Q: The target is the cAMP-dependent protein kinase catalytic subunit from Mucorales, possibly just one domain of it: MSSNYIVTFKKDTPDHVIEEEVKKVEQSGCTIKHRYNAAIKGFSVEVPDEHVSTLSFKGEHVNGVEADGEVTTQGKALLQ

The starting design is a 78-residue minibinder: SATLTVDIVRFRDANGRIRARAVARLGGRPARAHPFPDEEDNRVAVIVEDPALDLPVERDAPFPPGVHRRTVTVTVPL

Structure prediction before any mutation:
Amino acid sequence: MSSNYIVTFKKDTPDHVIEEEVKKVEQSGCTIKHRYNAAIKGFSVEVPDEHVSTLSFKGEHVNGVEADGEVTTQGKALLQ
Amino acid sequence: SATLTVDIVRFRDANGRIRARAVARLGGRPARAHPFPDEEDNRVAVIVEDPALDLPVERDAPFPPGVHRRTVTVTVPL
């Protein structure tokens, strides 16, 4: 089972910080679905339940985390 | 083509934090909208995701003082 999320960053976040987050997420076995840079900086990501415990979207540069559709019980741990 | 509308409400919650809610409709049916308020600039960014969209829609709406609600309208190819 997997859940989808939108992770956004503060507008003054350097691009290399966002790229490092993308690499970390991909290295954890997750799939980046879209990148956002028009109205807000961020990405959407699909996270399998087995990889939820290895991830956190809590950095100082993170603006927010939104569920994109239904989220599994395990996947709720990544919200906020 | 179809019309995407996003109704956005920006408000301060009981704890004093700026929040936003968004309701989107694509061609008359619900679509998923994700609001991201920016307290410093009095703006709300919105991302709309829907299987019918080739690309997600990104829009930005200003909320000057005294404005609590905005509607964004976009024509999208289908």

Where do the two meet?

A: The target offers a hydrophobic patch around I6, Y36 and I40, the acidic residues E66 and D68, and a loop running from N37 to I40. On the binder's third strand, R32 and H34 meet target D68, while F36 lies against target I6, T8, I40 and E66. Binder A45, I47 and P56 add nonpolar contacts, and binder E58 hydrogen-bonds to the target loop's backbone. All structures and outcomes here are computed predictions, not laboratory measurements.

Q: What happens to binding when the binder carries I47F and E58K?

A: It probably deteriorates sharply, so the starting design stays. Binder I47, on strand four, originally sits against target I6, Y36 and I40, and E58, on strand five, bonds to the backbone of target A38 and A39. The variant has no reliable placement. Phenylalanine may crowd the patch, and lysine cannot accept hydrogen bonds as glutamate does, but the trial doesn't separate these effects.

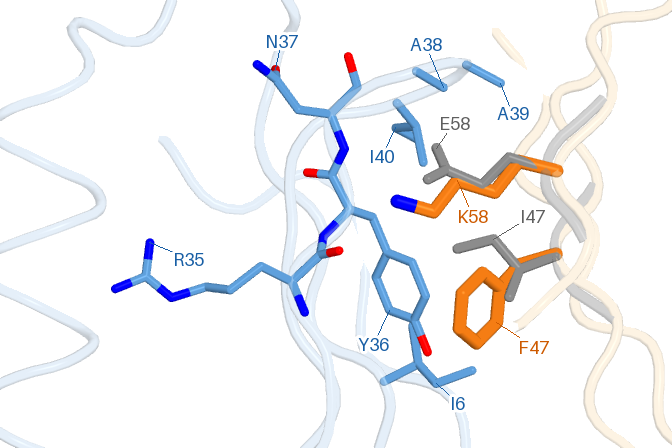
E58K and I47F laid onto the earlier pose near target I6 and R35 to I40, with old side chains gray, new ones orange and target residues blue. Throughout, dashed lines are the polar contacts of just the one model drawn; the text counts only contacts that most of the models share.

Q: What are R32F and E58Y likely to do to binding?

A: Likely diminish it greatly, and neither is kept. Binder R32 has a salt bridge to target D68 that phenylalanine cannot make, and tyrosine puts a bulky ring where E58 meets the target loop. Either could explain why no convincing complex emerges.

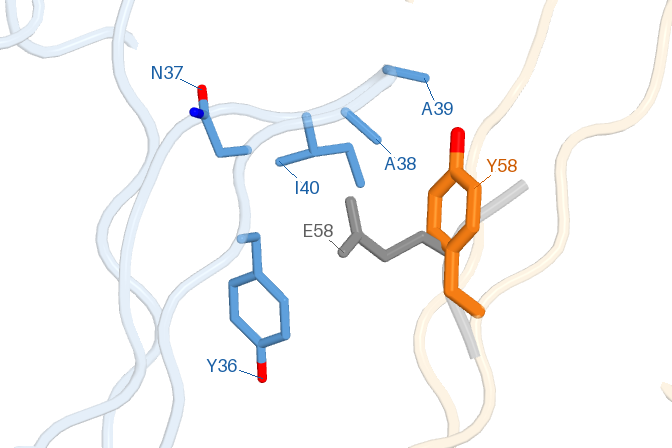
Binder swap E58Y beside target Y36 to I40.

Q: Would F36L with E58D likely compromise the binder's hold?

A: Yes, likely severely, so both are dropped. The swaps look conservative, yet the binder's position becomes uncertain. Leucine offers less surface than F36 to target I6, T8 and I40, and aspartate is one carbon shorter than glutamate. Reach may matter at either position.

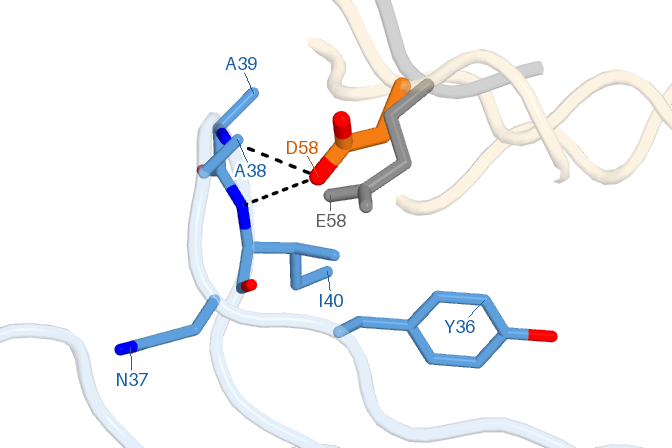
Binder swap E58D with target Y36 to I40.

Q: After P37I and D38N, how well does this binder bind?

A: Probably about as well as before, and the starting design stands. Neither of these third-strand residues has a steady target contact to begin with. Binder I37 gains a backbone hydrogen bond to target N63, and N38 grazes target K11, but binder R32 and E49 stop packing against target D68. The gains and losses may cancel.

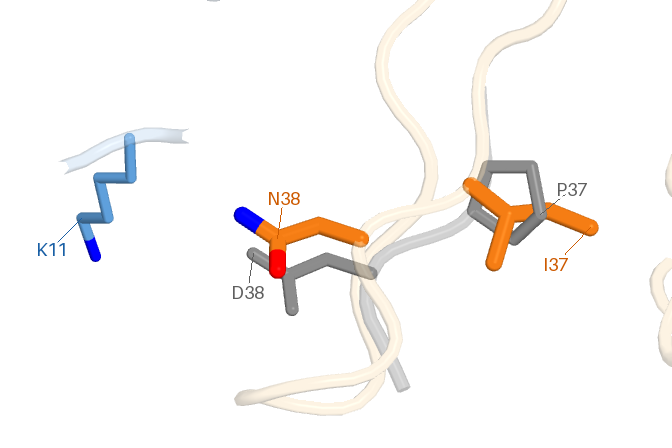
Binder swaps P37I and D38N near target K11.

Q: What happens with F11W and D50H?

A: Binding probably improves, making this the best design so far. Binder position 11 is on the first strand and 50 is in a loop, and neither touches the target steadily before or after. Elsewhere, binder I47 loses contact with target I6, and binder E49 loses its hydrogen bond to target Y36 and its packing against D68. These contacts don't explain the gain, and both swaps go forward together.

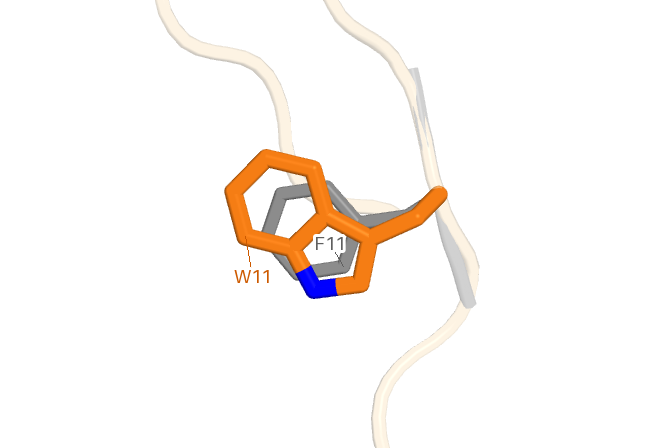
Binder swap F11W, with no target residue close enough to draw.

Q: What are F36K and E49T likely to do on top of that?

A: Likely nothing overall, so they aren't adopted. Binder K36 still lies against target T8 and I40, loses I6, and forms a salt bridge with E66. On strand four, T49 hydrogen-bonds to target D68, where glutamate brings a like charge close. Binder R32 also gains contact with target G69, I47 regains target I6, and D38 pairs with target K11. Lysine's long carbon chain may partly stand in for the ring, though one swap could be masking the other's cost.

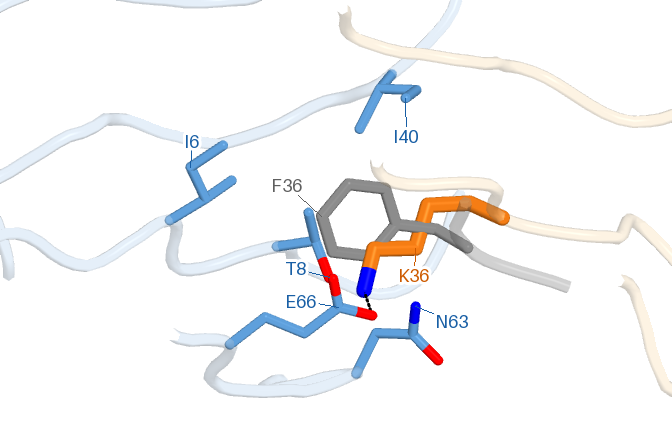
Binder swap F36K among target I6, T8, I40, N63 and E66.

Q: Would H34N likely loosen the binder's hold?

A: Yes, likely by a lot, so histidine stays. Binder H34 touches target I6, E66 and D68 and hydrogen-bonds to D68. Asparagine keeps only the I6 contact, and binder A45 loses target I40. Since this swap comes alone, it suggests that the histidine ring spans the hydrophobic and acidic parts of the site in a way the smaller amide cannot.

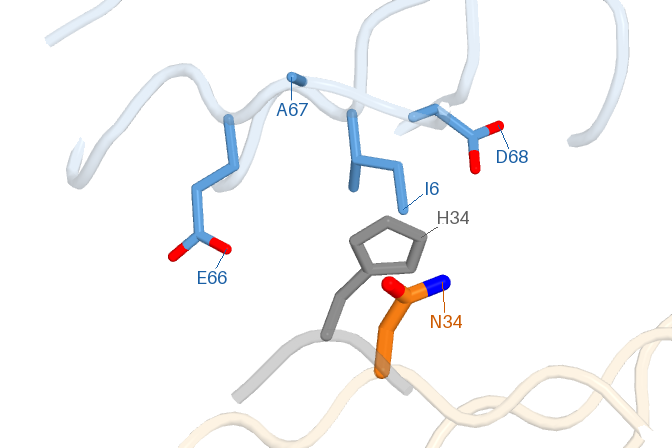
Binder swap H34N with target I6, E66, A67 and D68.

Q: After L55G and R59E, how well does it bind?

A: Probably far less well, and both are discarded. Binder L55, in a loop, only brushes target H34, and glycine has no steady contact. Position 59, on strand five, grazes target A39 either way. Such small changes don't account for the drop. A more flexible loop or a new negative charge beside binder E58 might contribute.

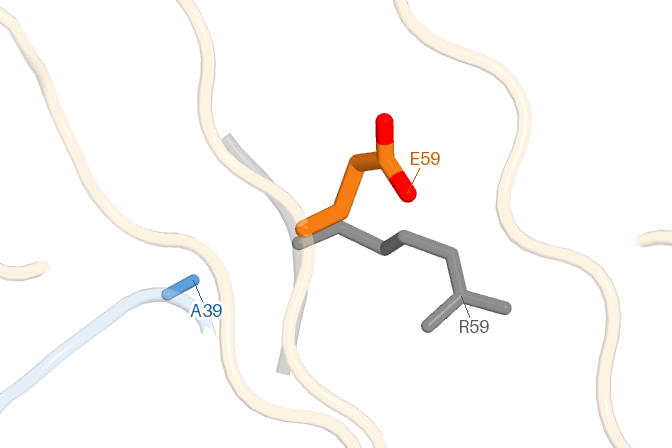
Binder swap R59E near target A39.

Q: What happens when the binder carries P35Q and F36A?

A: Binding probably deteriorates badly, so neither carries forward. On strand three, P35 just skims target E66, while F36 covers target I6, T8, I40 and E66. The variant can't be placed with confidence. Losing the ring is a plausible cause, although replacing proline also changes the backbone's freedom.

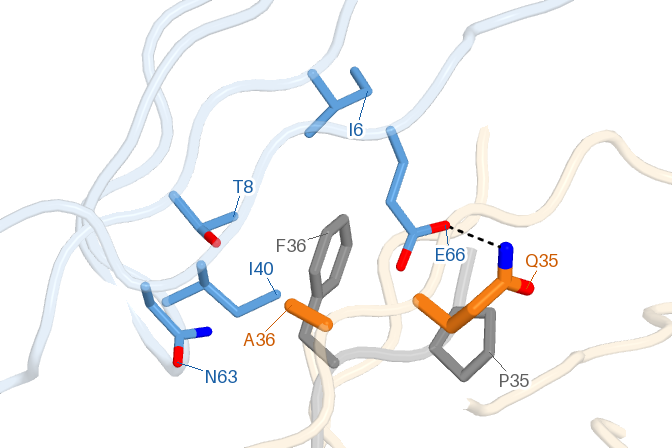
Binder swaps F36A and P35Q with target I6, T8, I40, N63 and E66.

Q: What's E49L likely to do to binding?

A: Likely enhance it, and it joins F11W and D50H in the best design so far. Binder E49 holds a negative charge near target D68. Leucine rests against that residue without the charge, and binder I47 recovers its contact with target I6. Relief of repulsion is a reasonable inference. Threonine also removes the charge, but its effect is entangled with F36K.

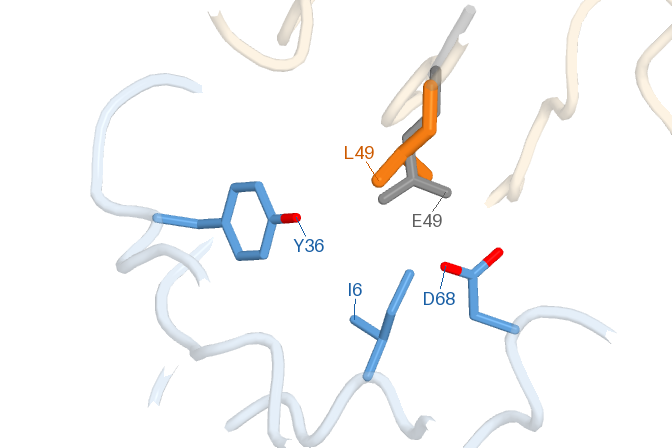
Binder swap E49L beside target I6, Y36 and D68.

Q: Would F36G likely compromise the hold on the target?

A: Yes, likely drastically, so phenylalanine remains. In the best design so far, binder F36 sits against target T8 and I40. With glycine, no dependable bound arrangement appears. This trial isolates the position: the loss of side-chain packing probably matters, and glycine may also destabilize the strand.

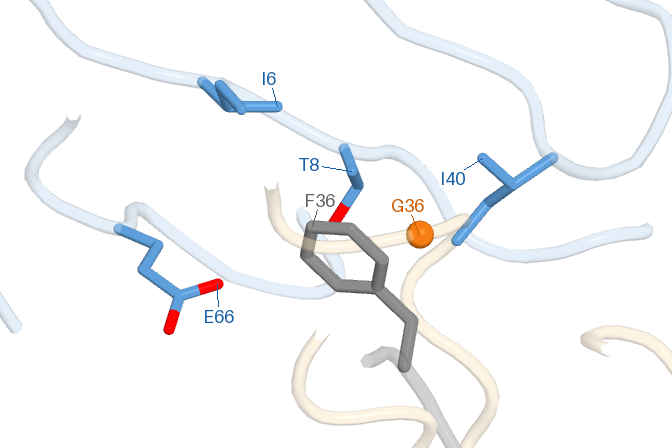
Binder swap F36G laid onto the earlier pose, with target I6, T8, I40 and E66.

Q: After I47L, how well does the binder bind?

A: Probably less well than before, so isoleucine is retained. Both side chains touch target I6, Y36 and I40, so the partners alone don't explain the difference. Isoleucine branches closer to the backbone, which generally suits a strand and may fit this patch more snugly.

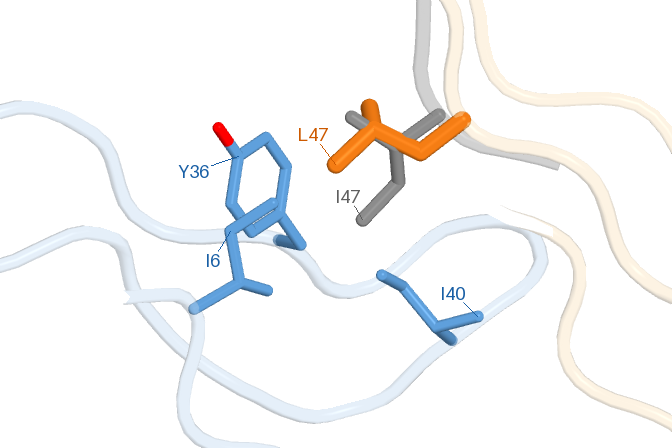
Binder swap I47L against target I6, Y36 and I40.

Q: What happens to binding with E58P and D60T?

A: It probably deteriorates steeply, and the pair is set aside. Binder E58 lies against target Y36 and A38 and bonds to the backbone of N37, A38 and A39, while D60, on the same strand, grazes target A39. Neither replacement keeps a steady contact. The binder shifts, its H34 losing a hydrogen bond to target E66, its A45 leaving target A39, and its I47 leaving target I6. Proline cannot reproduce glutamate's bonds and may distort the strand, though D60T could contribute.

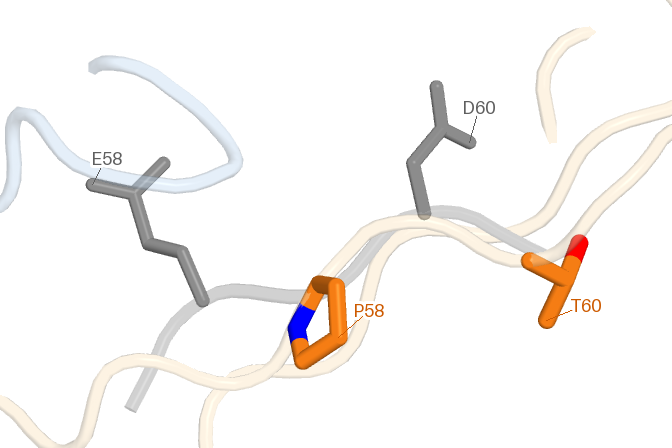
E58P and D60T with the old binder laid onto the new pose and no target residue near enough to draw.

Q: What are F36L and E58T likely to do?

A: Likely weaken binding greatly, so the design doesn't change. There is no trustworthy placement from which to read new contacts. Threonine can hydrogen-bond but may be too short to reach the target loop, and leucine may cover target T8 and I40 less well than the ring. Both F36L trials also alter binder E58, so leucine's own effect is unknown.

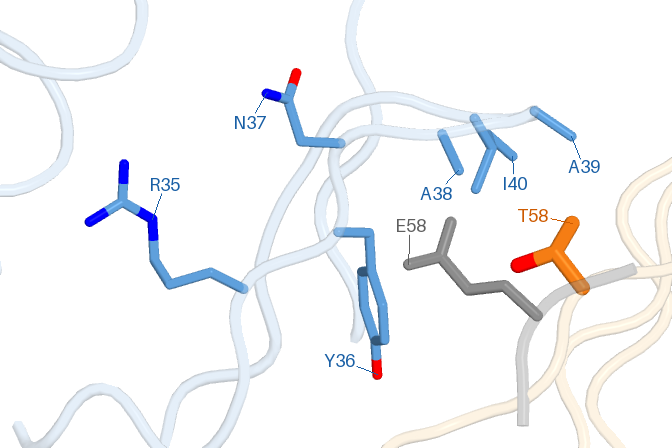
Binder swap E58T alongside target R35 to I40.

Q: Would F36S with D38Q likely compromise the hold?

A: Yes, likely to a large degree, and neither is taken up. The binder's position is again unresolved. Small, polar serine is probably a poor substitute for F36 against target T8 and I40. Binder D38 makes only glancing contact with target K11, but glutamine removes a complementary charge there, which may add to the loss.

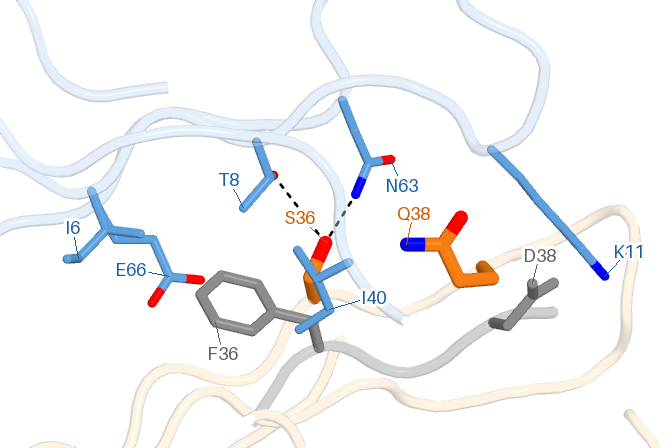
Binder swaps F36S and D38Q with target I6, T8, K11, I40, N63 and E66.

Q: After H34L and D38E, how well does it bind?

A: Probably much less well, so both are left behind. Binder H34 hydrogen-bonds to target E66 and D68, which leucine's side chain cannot do, while D38E preserves the charge near target K11. No clear bound structure emerges. Given H34N, losing histidine is the likelier cause, though this pair doesn't isolate it.

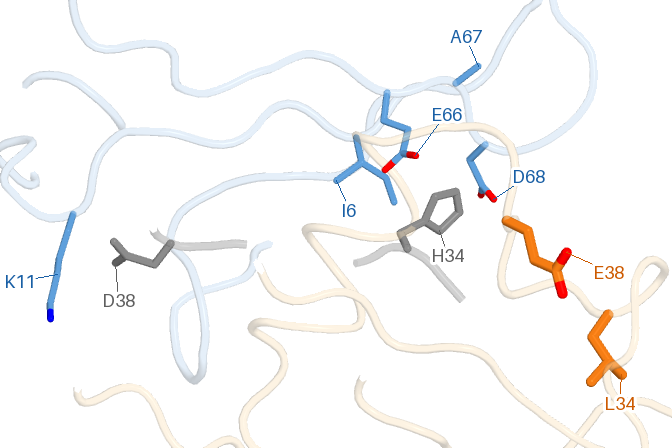
Binder swaps H34L and D38E laid onto the earlier pose, with target I6, K11 and E66 to D68.

Q: What happens when the binder carries P56H?

A: Binding probably deteriorates, so proline stays. From its loop, binder P56 rests against target H34 and Y36, whereas histidine touches only target H34. Proline's compact ring may nestle better against the tyrosine while also steadying the binder's loop.

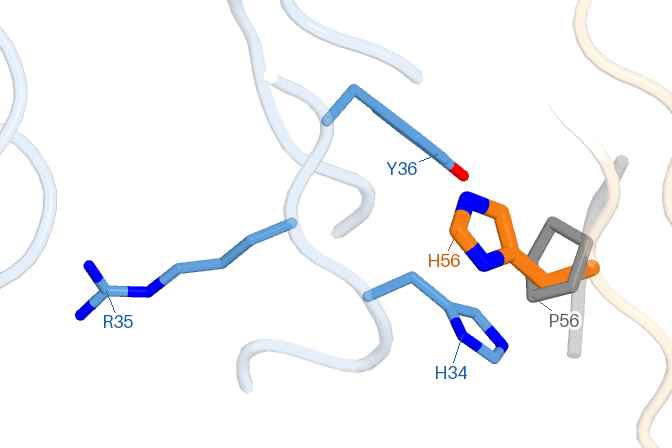
Binder swap P56H near target H34, R35 and Y36.

Q: What are A14K and L55P likely to do to binding?

A: Likely enhance it, and both enter the best design so far. These binder loop positions have no steady target contact before or after, and binder I47 loses target I6, so the contacts leave the gain unexplained. Proline might stiffen the loop beside P56, but neither swap can be credited alone.

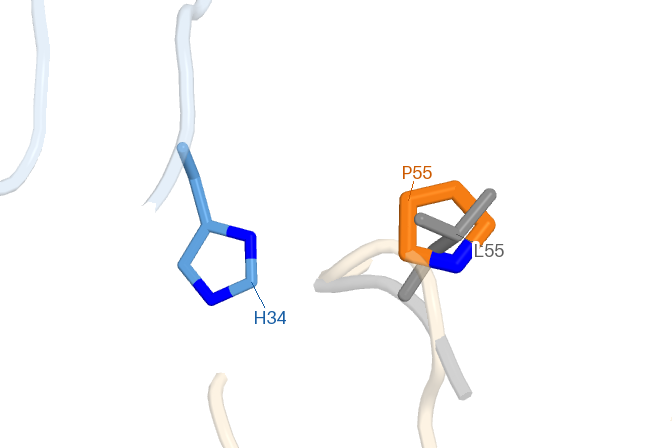
Binder swap L55P with target H34.

Q: Which design comes out best overall?

A: The one carrying F11W, A14K, E49L, D50H and L55P. It has a confidently modelled interface and is predicted to bind far better than the start. Its sequence is: SATLTVDIVRWRDKNGRIRARAVARLGGRPARAHPFPDEEDNRVAVIVLHPALDPPVERDAPFPPGVHRRTVTVTVPL

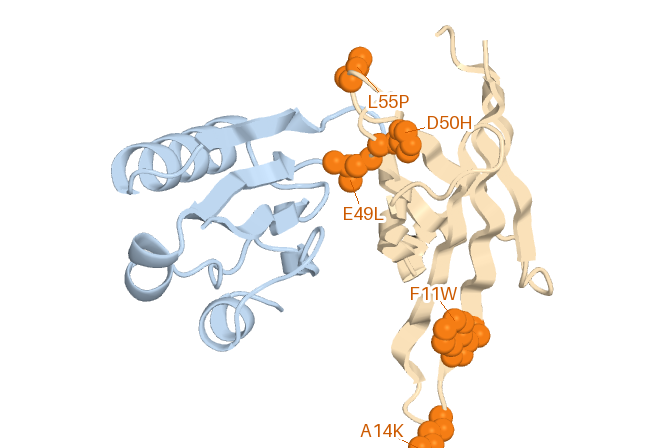
The whole final complex, with the target pale blue, the binder pale orange and side chains that differ from the start as orange spheres.

Q: So what does this target want from a binder?

A: On the acidic side, the predictions favor histidine at binder position 34, hydrogen-bonding to target E66 and D68 while touching I6, and uncharged leucine over glutamate at 49. The favored design also keeps salt bridges from binder R32 to target D68, and from binder D38 and D41 to target K11, though none is tested alone.

Over the hydrophobic patch, they favor isoleucine at binder 47, proline at 56 and a large side chain at 36: phenylalanine, or perhaps lysine, which is tolerated alongside E49T. At the target loop, they favor keeping binder E58, which ends up bonded to the backbone from N37 to I40. Every variant replacing it is predicted to bind far worse, although each carries a second swap.

The predictions argue against stripping the side chain from binder position 36, replacing H34 or E58, or assuming that a swap as mild as I47L is harmless. They also suggest that positions without steady target contact are worth exploring once these anchors are in place.